The starting design is an antibody Fv modeled against the helices and loops of a bacterial TfoX N-terminal domain-containing protein.

Target sequence: MPHTSANGYMFSLLNKDGELGIRFSKEVQEKYIQEWDSGLFKSYNSVMHGYVLVPTHMFEDLDKLAKYLSQSYDYVMSLDPK

Starting design: VH: QVQLQESGPGLVKPSETLSLTCTVSGFSVSNYHLHWVRQAPGKGLEWLGVITKDGYTRYNTPFTSRLTISVDTSKNQFSLKLSSVTAADTAVYYCARQDDLALAHWGQGTLVTVSS VL: EIVLTQSPDFQSVTPKEKVTITCRASQSVEDYLHWYQQKPDQSPKLLIKHASTLVSGIPSRFSGSGSGTDFTLTINSLEAEDAATYYCQQKADPPITFGQGTKLEIK

The structures are computed rather than measured, so read every effect on binding as a prediction too. Binder residues carry HC (heavy chain) or LC (light chain), and all others belong to the target. Numbering is sequential along each chain.

The heavy chain hydrogen-bonds to target Gln34, while HC Lys53 and HC Arg58 form salt bridges with Glu35 and Asp37. The light chain covers target Leu40 and sets acidic side chains against Lys26 and Lys42.

If you try HC p.Arg58Asn, what outcome for binding do you anticipate? Essentially no change is predicted. In CDR-H2, arginine holds both the side chain and backbone of target Asp37. The shorter, uncharged asparagine keeps neither, and HC Tyr56 loses its hydrogen bond to Glu60. Perhaps LC Lys91, which also pairs with Asp37, cushions the loss. The start remains the running best.

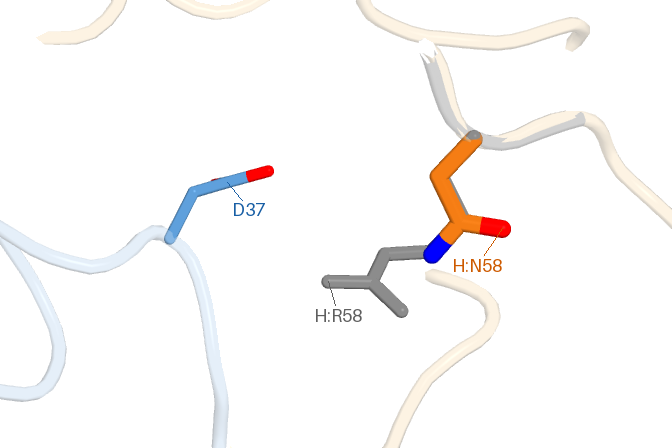
HC p.Arg58Asn beside target Asp37, with the old side chain gray, the new one orange and the target blue. Dashes in these pictures mark polar contacts in a single prediction; only those that persist from model to model count as bonds in the text.

Is HC p.Asp99Glu a neutral change as far as binding goes? Yes, it is predicted to be neutral. Either acid only grazes target Gln34 from CDR-H3, so the extra length finds no partner. The mutation is dropped.

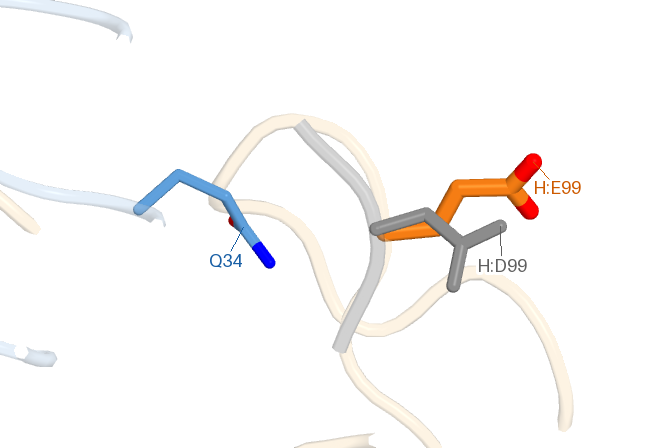
HC p.Asp99Glu beside target Gln34.

Is the LC p.Ile96Pro variant a weaker or stronger partner for the target? Stronger, by prediction, and it becomes the running best. Neither residue keeps contact with the target. Elsewhere, LC Lys91 loses its hydrogen bond to the Ser38 backbone, and HC Asp54 approaches the like-charged Glu35. These contacts do not explain the gain, though proline may stiffen CDR-L3 usefully.

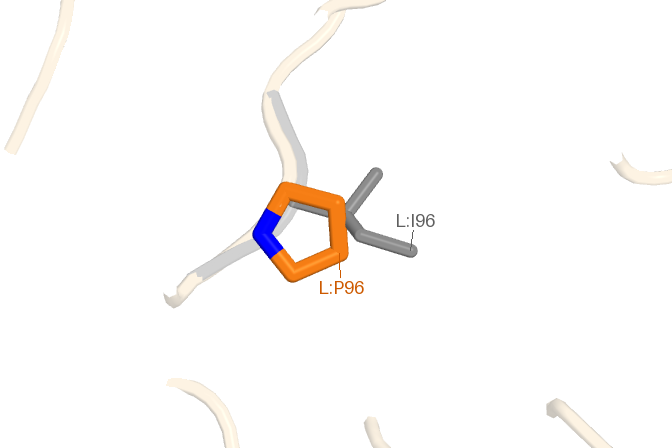
Close-up of LC p.Ile96Pro.

What do you anticipate from HC p.Tyr56Arg together with HC p.Gln98Met? A predicted improvement, and both are carried forward. Arginine rests against target His57 as tyrosine does, but adds a hydrogen bond to it. In CDR-H3, methionine trades glutamine's packing and side-chain hydrogen bond with Gln34 for a bond through its own backbone. LC Lys91 regains Ser38 and HC Asp54 no longer crowds Glu35, although LC Gln27 loses a hydrogen bond to Lys42. This step cannot assign credit to either mutation alone.

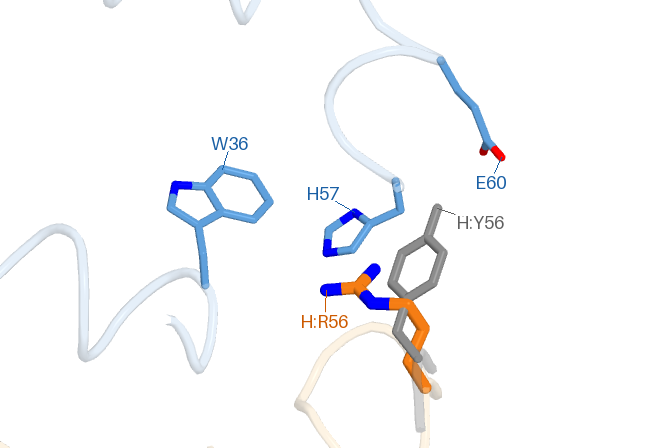
HC p.Tyr56Arg with target Trp36, His57 and Glu60.

Is LC p.Ala92Tyr neutral for binding? No, it is predicted to be highly detrimental and is discarded. This CDR-L3 alanine nestles against target Leu40, their backbones hydrogen-bonded. With tyrosine, the complex has no reliably modeled arrangement. Such a close approach probably leaves no room for a ring.

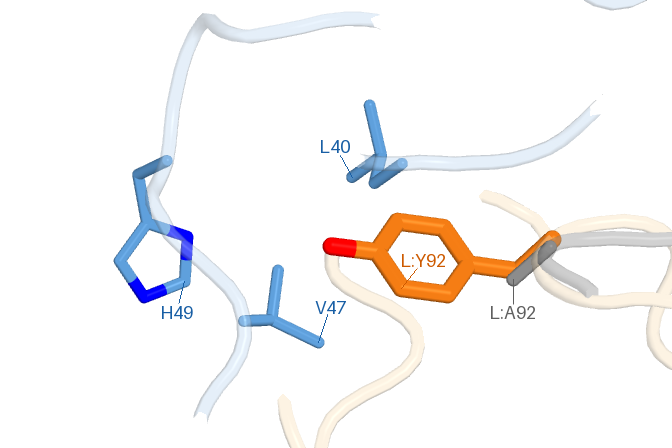
LC p.Ala92Tyr with target Leu40, Val47 and His49.

Does HC p.Leu101Phe make a weaker or stronger partner? Much weaker, the prediction says, so leucine stays. From CDR-H3, leucine lies against target Ile33 and Gln34 and bonds to Gln34 through its backbone. Phenylalanine also reaches Glu30 but loses that bond. HC Met98 loses its own bond to Gln34, and LC Tyr32 its packing against Lys26 and Ile33. The ring seems to wedge its neighbors away from the helix.

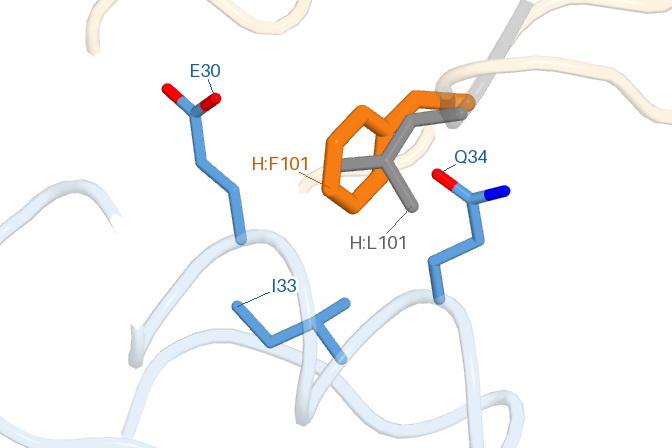
HC p.Leu101Phe with target Glu30, Ile33 and Gln34.

If you combine HC p.Arg56Glu and LC p.Asp93Gly, what do you expect? A steep decline in predicted binding, and neither is kept. Glutamate preserves the contacts with target His57, but glycine forfeits the salt bridge to Lys42. New heavy-chain contacts with Trp36 and Asp37 do not compensate. The cost could come from the missing bridge, from placing an acid near Glu60, or from both.

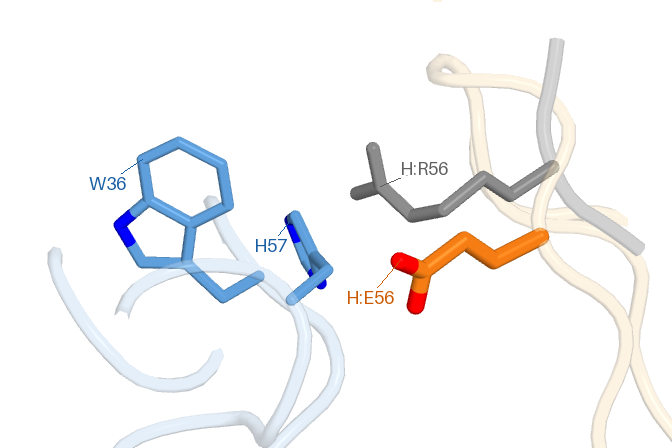
HC p.Arg56Glu with target Trp36 and His57.

Is LC p.Gln27Trp a neutral change? Yes, computed binding hardly moves. Glutamine in CDR-L1 only brushes target Lys42, whereas tryptophan lies against Lys42 and Asn45. Covering more of this loop brings no evident benefit, and the running best stands.

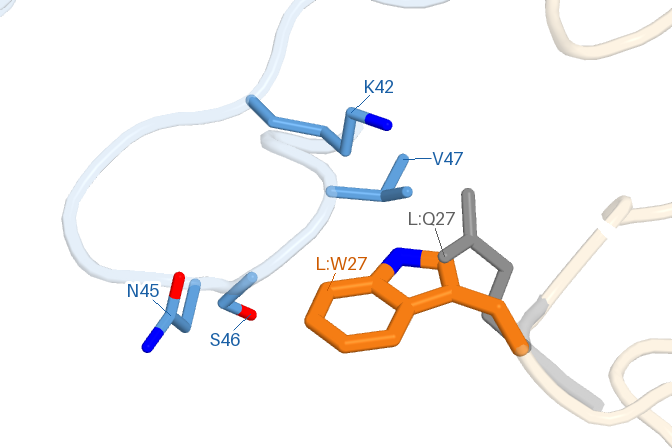
LC p.Gln27Trp with target Lys42, Asn45, Ser46 and Val47.

Is the LC p.Pro95Leu variant a weaker or stronger partner? Stronger, as modeled, and it becomes the running best. Neither residue holds the target directly. However, neighboring LC Pro94 now settles against Gly39 and Leu53, and LC Gln27 recovers its hydrogen bond to Lys42. The gain plausibly comes from reshaping CDR-L3.

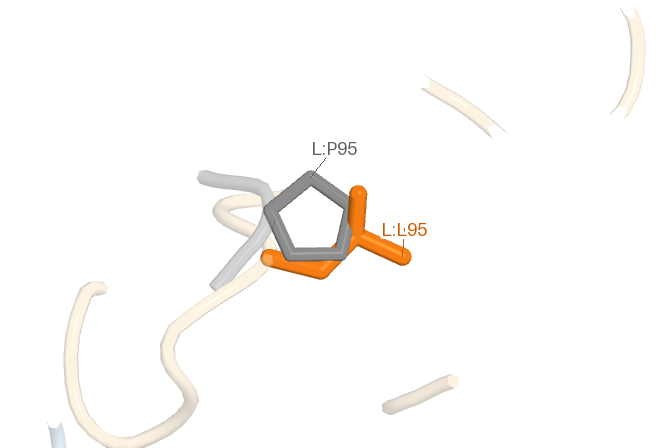
Close-up of LC p.Pro95Leu.

What outcome do you anticipate for HC p.Leu101Gly? Essentially no change in predicted binding, so leucine is retained. Glycine gives up target Ile33 and scarcely meets Gln34, while LC Glu30 and LC Tyr32 let go of Lys26. The contacts do not explain why this costs so little, but the position apparently tolerates a gap better than a ring.

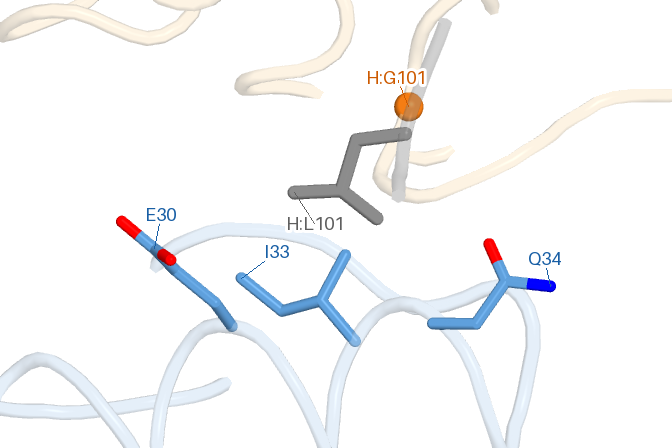
HC p.Leu101Gly with target Glu30, Ile33 and Gln34.

Is pairing HC p.Leu101Trp with LC p.Glu30Tyr neutral? No, predicted binding falls sharply, and the pair is dropped. Tryptophan keeps leucine's contacts and adds target Glu30. Tyrosine spreads along Val47, Met48 and His49 but sacrifices the salt bridge to Lys26. Despite some gains elsewhere, LC Ala92 stops packing against Leu40, and LC Tyr32 against target Glu30. The phenylalanine result makes bulk at HC 101 a suspect, though the lost charge may also matter.

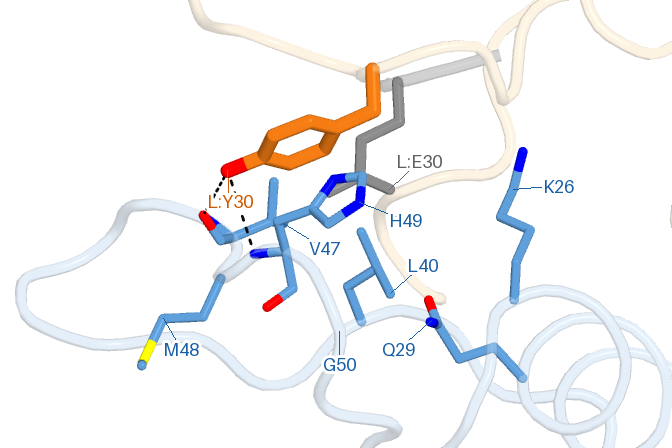
LC p.Glu30Tyr with target residues including Lys26, Leu40, Val47 and His49.

Is the HC p.Asp100Thr variant weaker or stronger? Apparently neither, going by the prediction. This CDR-H3 position bonds to target Gln34 through its backbone, which threonine supplies equally well. HC Arg56 gains a salt bridge with Glu60, but the running best is unchanged.

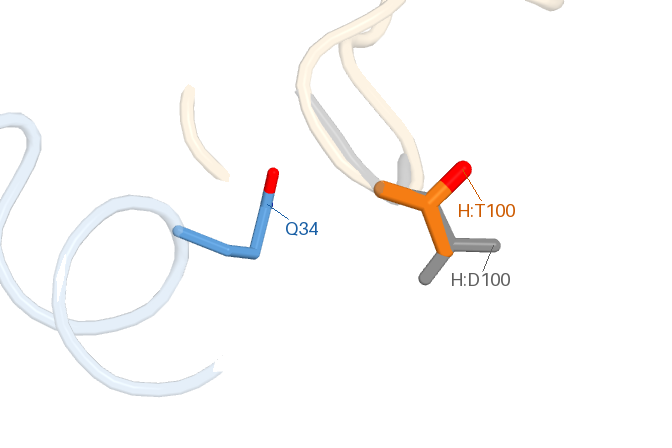
HC p.Asp100Thr beside target Gln34.

If you try LC p.Tyr32Leu, what happens to binding? Essentially no change is computed, and tyrosine stays. In CDR-L1, tyrosine hydrogen-bonds to target Lys26 and lies across Lys26, Glu30, Ile33 and Leu40. Leucine keeps only Leu40. HC Leu101 and LC His50 now meet target Glu30, which may offset the loss.

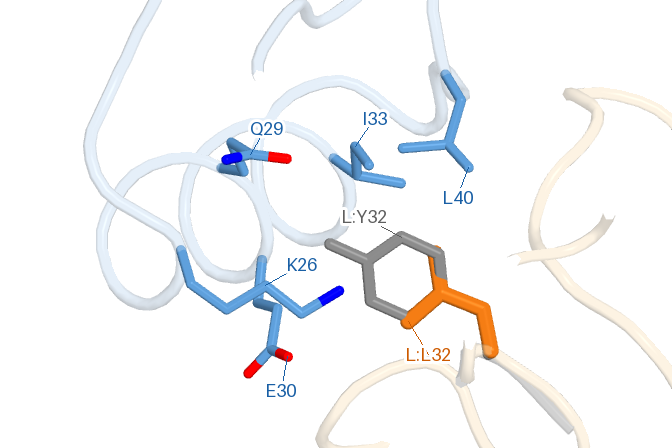
LC p.Tyr32Leu with target Lys26, Gln29, Glu30, Ile33 and Leu40.

Is LC p.Asp93Glu neutral as far as binding goes? Yes, by prediction, and it is not adopted. The longer acid keeps the salt bridge to target Lys42 and adds packing there, while LC Pro94 slips off Gly39. Either acid seems able to serve this lysine.

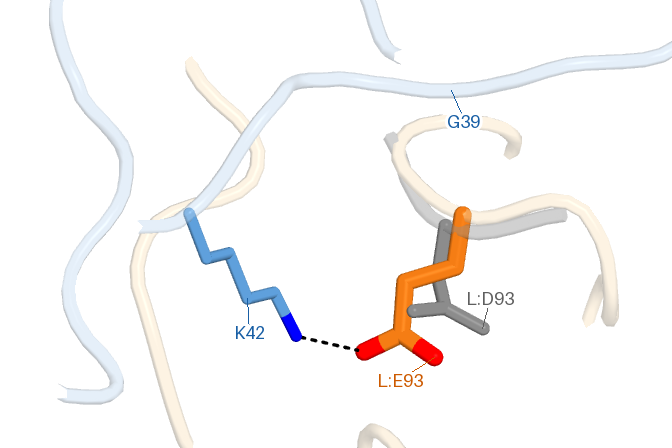
LC p.Asp93Glu with target Gly39 and Lys42.

Do HC p.Lys53Gly and LC p.Tyr32Trp together make a weaker or stronger partner? Far weaker, as modeled, so both are discarded. Glycine removes the CDR-H2 salt bridge to target Glu35. Tryptophan extends tyrosine's packing to Gln29 but lacks its hydrogen bond to Lys26. HC Asp100 also loses its bond to Gln34 and nears the like-charged target Glu30. Lost charge pairing, added bulk or both could be responsible.

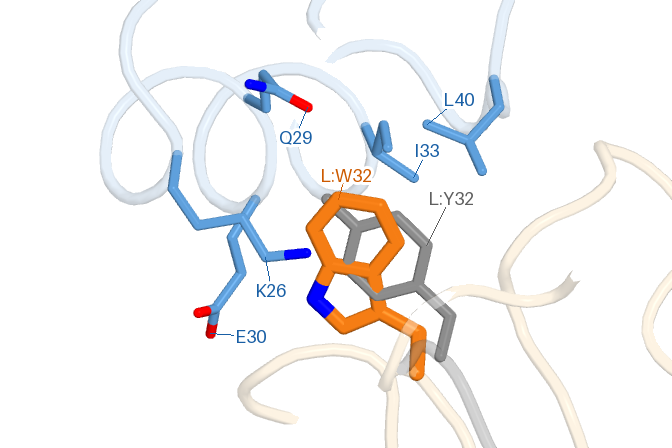
LC p.Tyr32Trp with target Lys26, Gln29, Glu30, Ile33 and Leu40.

What do you anticipate from LC p.Tyr32Leu with LC p.Ala92Trp? A large predicted decline, and the running best stands. Both original residues touch target Leu40, but the variant cannot be placed with enough certainty to read new contacts. Since the leucine alone is tolerated, suspicion falls on tryptophan, echoing tyrosine at LC 92.

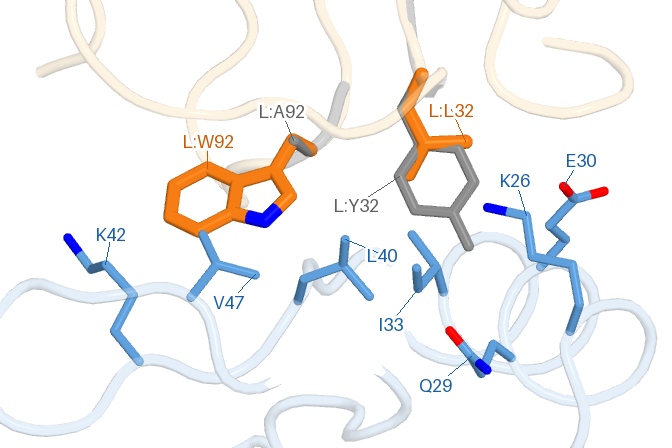
LC p.Tyr32Leu and LC p.Ala92Trp with target residues including Lys26, Ile33, Leu40 and Lys42.

Is LC p.Ala92Gly a neutral change? Yes, predicted binding is about the same, and alanine stays. Glycine loses the packing against target Leu40 but keeps the backbone hydrogen bond. Elsewhere, LC Pro94 leaves Leu53, while contacts form with target Glu30, Val47 and Glu60. Being small appears to matter more here than having a methyl group.

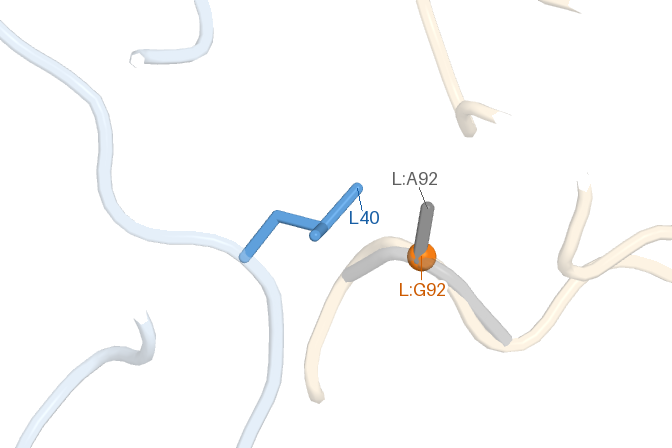
LC p.Ala92Gly beside target Leu40.

The best design overall carries HC p.Tyr56Arg, HC p.Gln98Met, LC p.Pro95Leu and LC p.Ile96Pro. It is predicted to bind far better than the start, and its interface is modeled with confidence.

Final design: VH: QVQLQESGPGLVKPSETLSLTCTVSGFSVSNYHLHWVRQAPGKGLEWLGVITKDGRTRYNTPFTSRLTISVDTSKNQFSLKLSSVTAADTAVYYCARMDDLALAHWGQGTLVTVSS VL: EIVLTQSPDFQSVTPKEKVTITCRASQSVEDYLHWYQQKPDQSPKLLIKHASTLVSGIPSRFSGSGSGTDFTLTINSLEAEDAATYYCQQKADPLPTFGQGTKLEIK

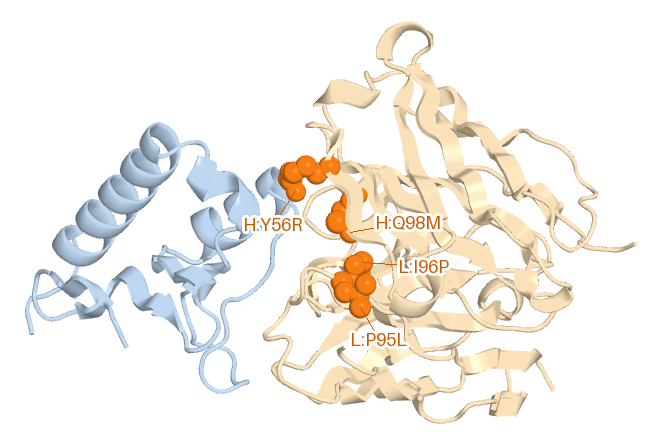
The final complex, with the target pale blue, the binder pale orange and side chains that differ from the start as orange spheres.

For this target, the predictions favor a binder that meets Gln34 with the CDR-H3 backbone and Leu40 with the backbone of a small residue, alanine or glycine, at LC 92. They favor leucine at LC 95 and proline at LC 96, probably for loop shape, and HC Arg56 against His57 in combination with HC Met98.

The favored design also complements the target's charges, with HC Lys53 facing Glu35, HC Arg58 and LC Lys91 facing Asp37, LC Glu30 and LC Asp31 facing Lys26, and an acid at LC 93 facing Lys42. Not every contact is essential, since HC 58, HC 101 and LC 32 each accept a smaller side chain.

The predictions disfavor aromatic bulk at LC 92 and HC 101. They also suggest caution about removing the charge at HC 53, LC 30 or LC 93, although each of those losses comes only alongside a second mutation.